Side-chain changes in a nanobody against isochorismatase

The target is a bacterial isochorismatase: MKCLLVIDMQEDYVGDSRNVKMYPYNTKELIDLINEKLLEYTSESVIYIVNRFFWELSRKPKRLVNGLSVISNNVFEKRKASCFSNKQLLAYLQNINARELELVGVDGNYCIKASAIDGVVNGYKILFNESLIGIGNHGKFQKTKNTLQRMGIIFKS

The starting nanobody, numbered sequentially along its chain, is: QVQLQESGGGLVQAGGSLRLSCTYSGQISSIVALGWFRQAPGKERETVATIIVGDGSTQYADAVKGRFTISRDNAKDTVYLEMNSLKPEDTAVYYCASGVRLSGGGIVYNWGQGTQVTVSS

Predicted structure:
Amino acid sequence: MKCLLVIDMQEDYVGDSRNVKMYPYNTKELIDLINEKLLEYTSESVIYIVNRFFWELSRKPKRLVNGLSVISNNVFEKRKASCFSNKQLLAYLQNINARELELVGVDGNYCIKASAIDGVVNGYKILFNESLIGIGNHGKFQKTKNTLQRMGIIFKS
Amino acid sequence: QVQLQESGGGLVQAGGSLRLSCTYSGQISSIVALGWFRQAPGKERETVATIIVGDGSTQYADAVKGRFTISRDNAKDTVYLEMNSLKPEDTAVYYCASGVRLSGGGIVYNWGQGTQVTVSS
Repeated sequence: MKCLLVIDMQEDYVGDSRNVKMYPYNTKELIDLINEKLLEYTSESVIYIVNRFFWELSRKPKRLVNGLSVISNNVFEKRKASCFSNKQLLAYLQNINARELELVGVDGNYCIKASAIDGVVNGYKILFNESLIGIGNHGKFQKTKNTLQRMGIIFKS
Repeated sequence: QVQLQESGGGLVQAGGSLRLSCTYSGQISSIVALGWFRQAPGKERETVATIIVGDGSTQYADAVKGRFTISRDNAKDTVYLEMNSLKPEDTAVYYCASGVRLSGGGIVYNWGQGTQVTVSS
């Protein structure tokens, strides 16, 4: 089964009130393109990942960004860069016999990179399209992209 | 890279007070947040108190709210945890941590070695 991992598309990083210096994404375009991609997937095969830093003590659920299509209740929280640090995510993917993971969201140099690497290490076929990934530092991303290609991660244009 | 060194742990009677210190060094201008964590035997490490470097705002776990105070001395590159009205349940190894912004964005965490706090009844 091919699954879509929607990573860190939360109000904190992609919302209108975000710290734009830290998260300088073209958020409207990114949301629109991800919503288009979501049309190719069933509810069961769409997973949303949200991030919480150690200094964020609120117990309120992290909010997915306004305007993002939410077609499943498969939402997993992580406190590390890689989404595979959440063992319930790994268990869910095994339960639905996931084999291939398409990664979309933010940031191409950090949470996306770490999750892609761990996805390969866990035996998944990893795909991503740069246009569906928010990148804060484009200069660094060329090195990131080279690293991921060497690991056999599949780029779609 | 940021290095963290805790001190001030020890044995104290219930109802007593203790002050933990954590000195940080290295690329300290990259620190965006500091915090104290604790881990009791057989339990997961938990957040105790945090301070945001940019605006000085603090947050506390419910279990310590009103009893513990986190503070920062910029001149000494030190973050403190003032612990009052200590309970046996506060017994744990206490860790200092920093959230550090990398060049080009992203956040990584650095941890100290920990200091033991034991509260006897």

All structures and binding effects here are computed rather than measured.

The first variant puts arginine in place of Gly106, a residue in the binder's CDR3 that only grazes the target's Tyr110. Per the model, this probably impairs recognition of the target. No reliable pose emerges, perhaps because the loop cannot accommodate a long, charged side chain here. The starting design remains the current lead.

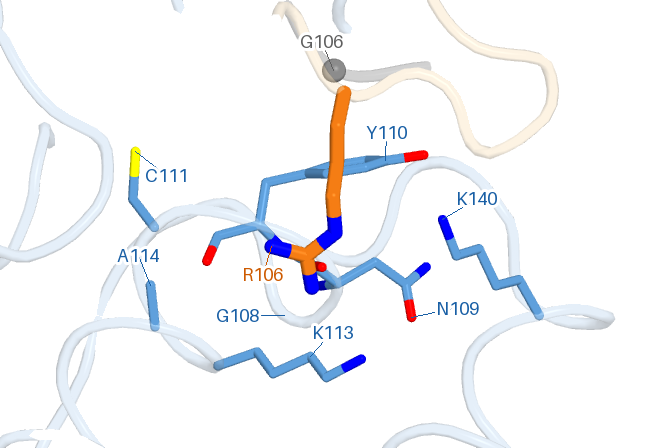
Arginine (orange) in place of Gly106 (gray), laid onto the earlier pose, with target residues including Asn109, Tyr110 and Cys111 in blue. Each close-up shows one of several predicted models, with close polar atoms joined by dashes; the text counts only contacts that most of the models share.

Next comes tyrosine in place of Ser98, also in CDR3, where the serine just brushes the target's Phe54. Adding this change should make predicted binding weaker. The binder can no longer be placed with confidence, so there are no contacts to explain the loss, and Ser98 stays.

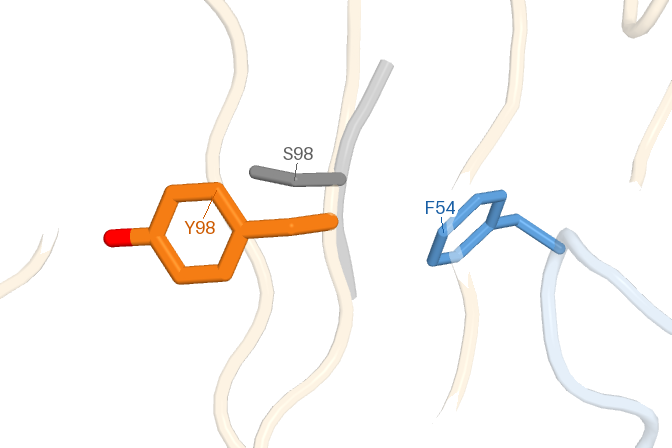
Tyrosine in place of Ser98, with the target's Phe54.

Leucine in place of Arg101 alters a CDR3 residue that rests against the target's Met22. With this change, the complex is expected to form about as readily, and the current lead stands. Leucine still lies against Met22, suggesting that this contact needs no charge. Elsewhere, the binder's Gln59 and Gly104 gain hydrogen bonds to the target backbone, while its Tyr109 loses one and some packing on the target's Phe53 and Phe54 disappears.

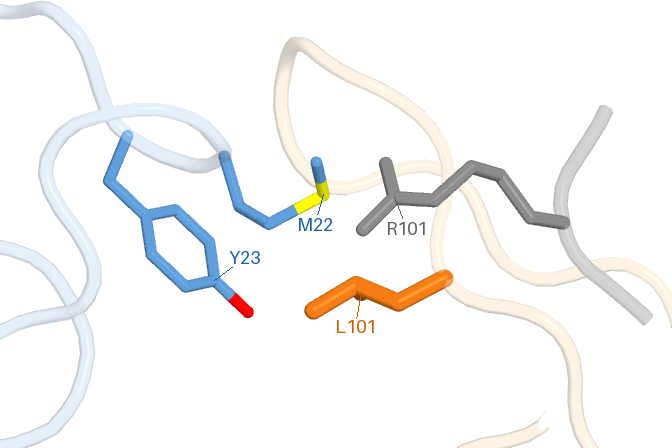
Leucine in place of Arg101, with the target's Met22 and Tyr23.

The next variant pairs methionine in place of Leu34 in CDR1 with leucine in place of Ile52 in CDR2. Leu34 scarcely reaches the target's Phe54, while Ile52 sits against its Trp55. Per the model, the pair probably leaves recognition intact. Leu52 keeps the Trp55 contact, Met34 makes no lasting contact, and the binder's Thr50 gains a hydrogen bond to the Trp55 backbone. These conservative swaps seem to offer much the same surface, and neither is kept.

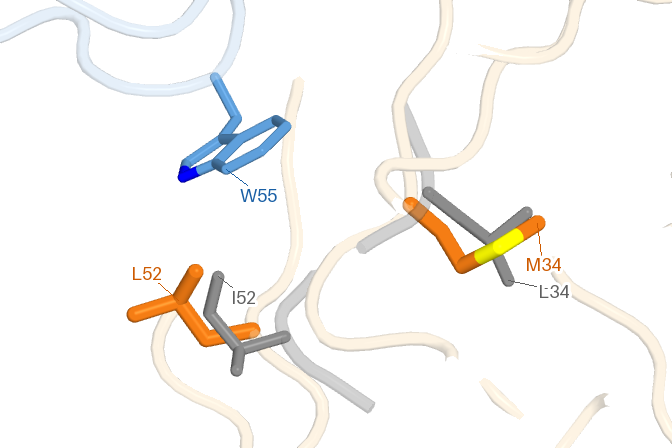
Leucine in place of Ile52 and methionine in place of Leu34, with the target's Trp55.

Phenylalanine in place of Arg101 then comes with tryptophan in place of Tyr109, both in CDR3. The arginine touches the target's Met22; the tyrosine lies against its Phe53, Phe54 and Trp55 and hydrogen-bonds to the Phe54 backbone. Adding both should make predicted binding much tighter, and this becomes the current lead.

The pose shifts, with Phe101 covering the target's Lys21 and Met22 and Trp109 settling on Trp55. The binder's Phe37 also meets Trp55, and its Thr47 and Ser103 hydrogen-bond to the target backbone at Trp55 and Gly136, respectively. Its Val32 and Ala33 leave Trp55, and Thr50 leaves Phe54. The broad indole may favor a better seating around the target's aromatic loop, though this variant cannot separate the two changes.

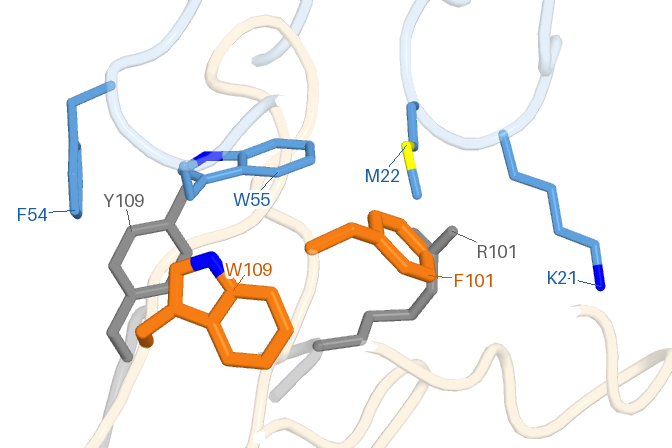
Tryptophan in place of Tyr109 and phenylalanine in place of Arg101, with the old binder laid onto the new pose beside the target's Lys21, Met22, Phe54 and Trp55.

Aspartate in place of Trp109 exchanges the ring lying against the target's Trp55 for a short acid. The complex is then expected to form less readily, so Trp109 stays. The pose moves again, and Asp109 meets the target's Phe54. The binder's Val32, Ala33 and Thr50 contact Trp55, but Phe37 leaves it, and the Thr47 hydrogen bond and the salt bridge from Asp62 to the target's Arg59 are lost. Tryptophan apparently supports a pose that engages these framework residues together.

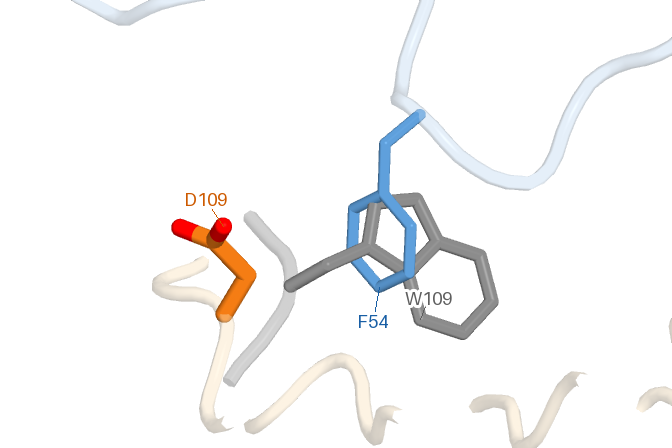
Aspartate in place of Trp109, with the old binder laid onto the new pose beside the target's Phe54.

Now alanine in place of Phe101 is combined with valine in place of Gly105 in CDR3. Phe101 covers the target's Lys21 and Met22, and Gly105 skims its Phe53 and Tyr110. Per the model, the pair probably enhances recognition, and both changes enter the current lead. Ala101 retains Met22, while Val105 nestles against Tyr110 and hydrogen-bonds through its backbone to the target's Tyr23. The binder's Ser103 loses its packing against the target's Gly136. Valine's new contacts plausibly outweigh the losses, but neither change is tested alone.

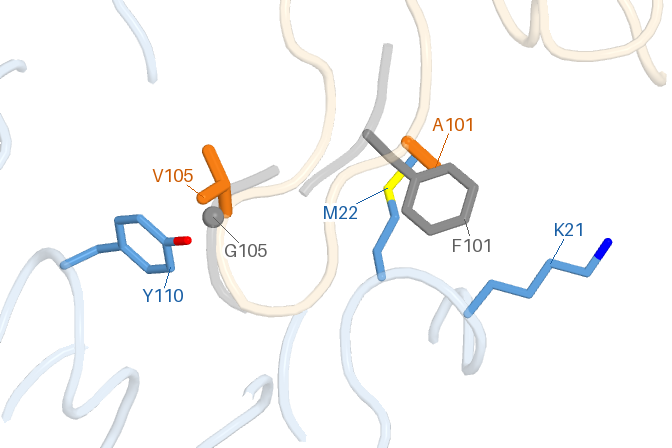
Valine in place of Gly105 and alanine in place of Phe101, with the target's Lys21, Met22 and Tyr110.

Another variant has tyrosine in place of both Gly104 and Trp109. This CDR3 glycine shares a backbone-to-backbone hydrogen bond with the target's Met22, and the tryptophan rests on its Trp55. Adding these changes should make predicted binding much weaker, and neither is kept. No dependable pose remains. Crowding at 104 and loss of the indole at 109 could each contribute.

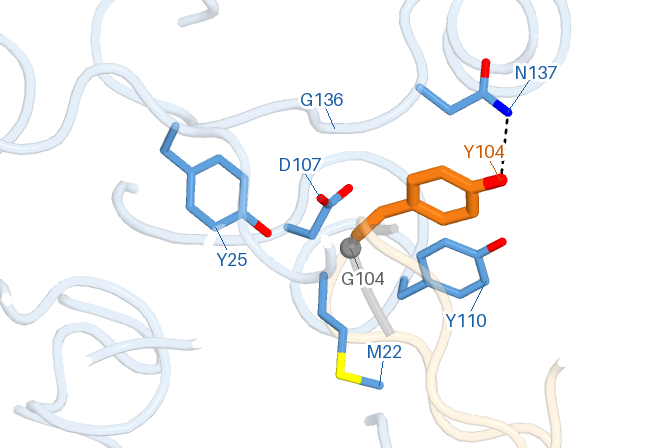
Tyrosine in place of Gly104, with target residues including Met22, Tyr25, Asp107 and Tyr110.

Alanine in place of Gly104, on its own, adds just a methyl group to the residue bonded to the target's Met22 backbone. The complex is expected to form far less readily, so the glycine stays. Even this small addition leaves the binder without a convincing pose. The position probably lacks room for a side chain, or needs backbone angles that only glycine adopts comfortably.

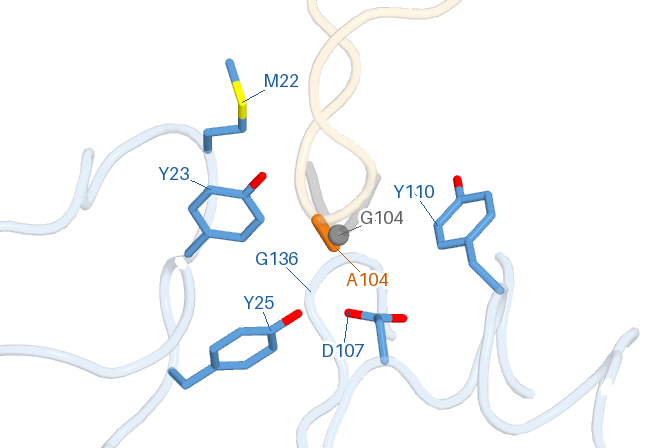
Alanine in place of Gly104, with target residues including Met22, Tyr23, Tyr25 and Asp107.

Arginine in place of Ala101 and tyrosine in place of Trp109 restore two starting residues, at positions now touching the target's Met22 and Trp55, respectively. Per the model, this probably impairs recognition severely, and the current lead is unchanged. The binder has no trustworthy placement, although it differs from the starting design only by Val105. That valine, it seems, cannot sustain the interface without the changes at 101, 109 or both.

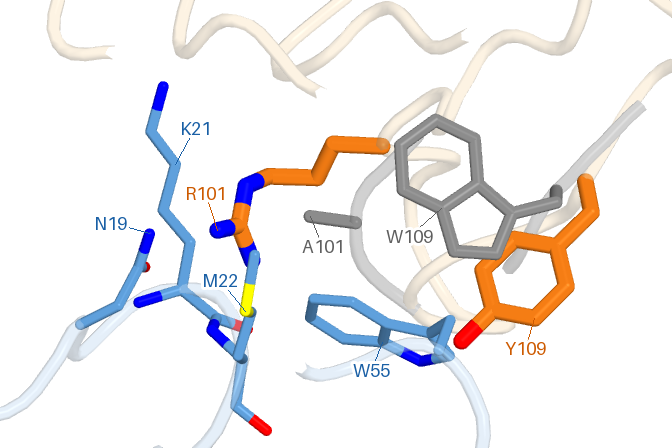
Tyrosine in place of Trp109 and arginine in place of Ala101, laid onto the earlier pose, with the target's Asn19, Lys21, Met22 and Trp55.

Tryptophan in place of Gly106 puts a large ring where the current lead lightly touches the target's Met22 and Tyr23. Adding it should make predicted binding much weaker, and it is dropped. As with arginine here, no reliable pose is found, which points to bulk or backbone geometry more than to charge.

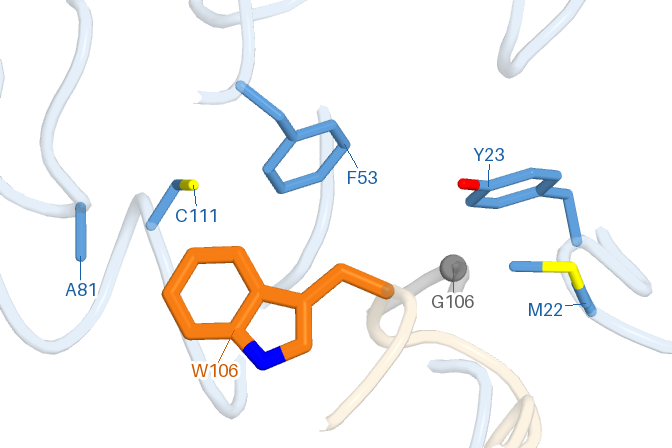
Tryptophan in place of Gly106, with target residues including Met22, Tyr23 and Phe53.

Methionine in place of Leu102 then accompanies tyrosine in place of Gly106. Both old CDR3 residues graze the target's Met22, with Leu102 also near its Tyr110 and Gly106 near its Tyr23. The complex is expected to form far less readily, and neither change is carried forward. The pose is again uncertain. The other results at 106 make tyrosine the likelier cause, though methionine's effect is unknown.

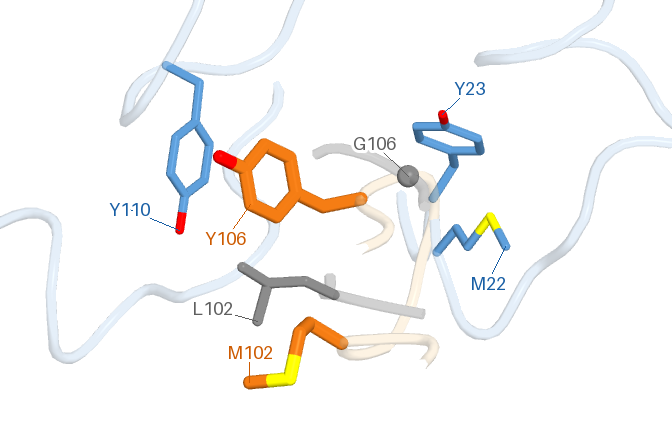
Tyrosine in place of Gly106 and methionine in place of Leu102, laid onto the earlier pose, with the target's Met22, Tyr23 and Tyr110.

Over in CDR2, tyrosine goes in place of Thr50, which has no persistent target contact in the current lead. Per the model, this probably enhances recognition, and the variant becomes the current lead. Tyr50 lies against the target's Trp55 and Leu57. Its ring likely spans a gap that threonine is too short to fill, covering more of this hydrophobic loop.

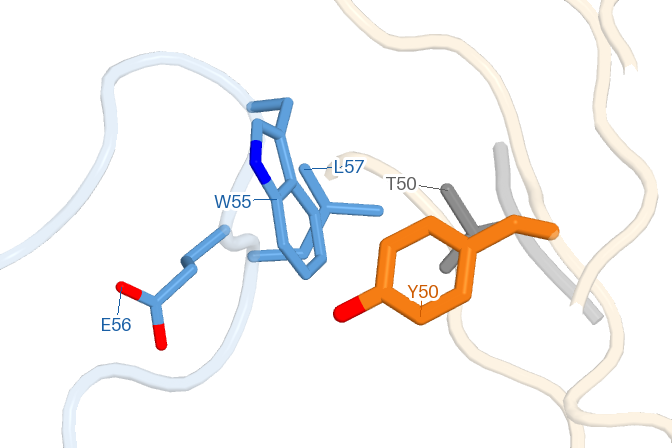
Tyrosine in place of Thr50, with the target's Trp55, Glu56 and Leu57.

Glycine in place of Ser103 removes a CDR3 side chain from a residue that sits against the target's Gly136 and hydrogen-bonds to its backbone. This should make predicted binding much weaker, so the serine stays. Gly103 makes only glancing contacts. Although the binder's Ala101 gains the target's Lys21, Leu102 comes off the target's Tyr110, and Val105 loses both Phe53 and its hydrogen bond to Tyr23. Serine probably pins the loop so that its neighbors can engage.

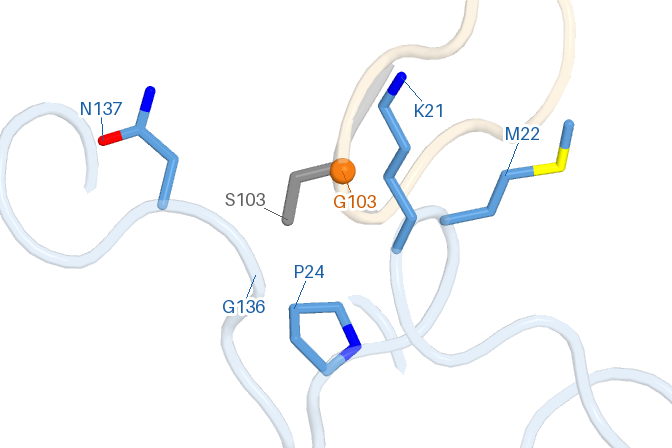
Glycine in place of Ser103, with the target's Lys21, Met22, Pro24, Gly136 and Asn137.

Valine in place of Gly106 is paired with phenylalanine in place of Trp109. The glycine brushes the target's Met22 and Tyr23, and the tryptophan lies on its Trp55. With both changes, the complex is expected to form far less readily, and neither is kept. Val106 only grazes the target's Phe53, while Phe109 meets Phe54 and Trp55. The binder's Thr47 loses its packing against Trp55, Ser103 its hydrogen bond to Gly136, and Val105 its contact with Phe53. Either change could be unseating CDR3.

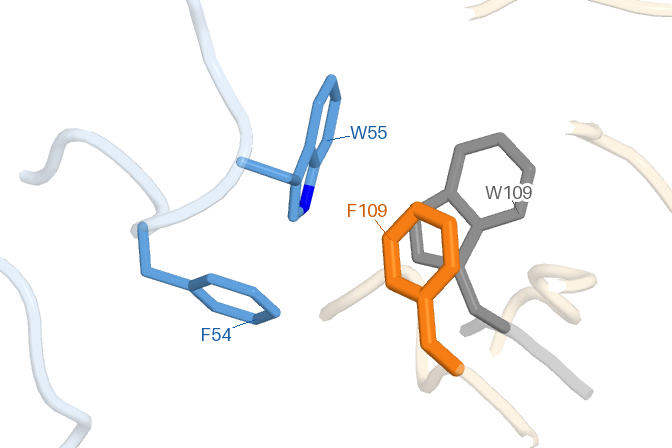
Phenylalanine in place of Trp109, with the target's Phe54 and Trp55.

The best design overall carries Tyr50, Ala101, Val105 and Trp109, has a confidently modelled interface, and is predicted to bind far better than the start: QVQLQESGGGLVQAGGSLRLSCTYSGQISSIVALGWFRQAPGKERETVAYIIVGDGSTQYADAVKGRFTISRDNAKDTVYLEMNSLKPEDTAVYYCASGVALSGVGIVWNWGQGTQVTVSS

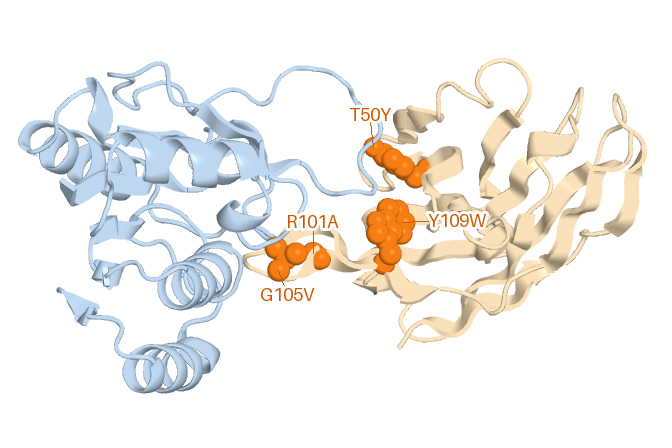
The whole final complex, with the target pale blue, the binder pale orange and side chains that differ from the start as orange spheres.

The predictions favor a binder that surrounds the target's Phe53 to Leu57 loop, especially Trp55, with aromatic and aliphatic side chains. The binder's Phe37, Tyr50, Ile107 and Trp109 all meet that tryptophan, and Thr47 hydrogen-bonds to its backbone. Alongside, Gln59 rests on the target's Leu57, and the acidic Asp62 pairs with its Arg59.

Near the target's Met22, Tyr23, Tyr110 and Gly136, the predictions favor a compact CDR3 held by hydrogen bonds involving the backbone: serine at 103, glycine at 104 and 106, and aliphatic residues at 102 and 105 against Tyr110. Position 101 appears tolerant, with alanine enough to reach Met22. They argue against adding side chains at 104 or 106, removing Ser103, or replacing Trp109, although only aspartate is tested there alone.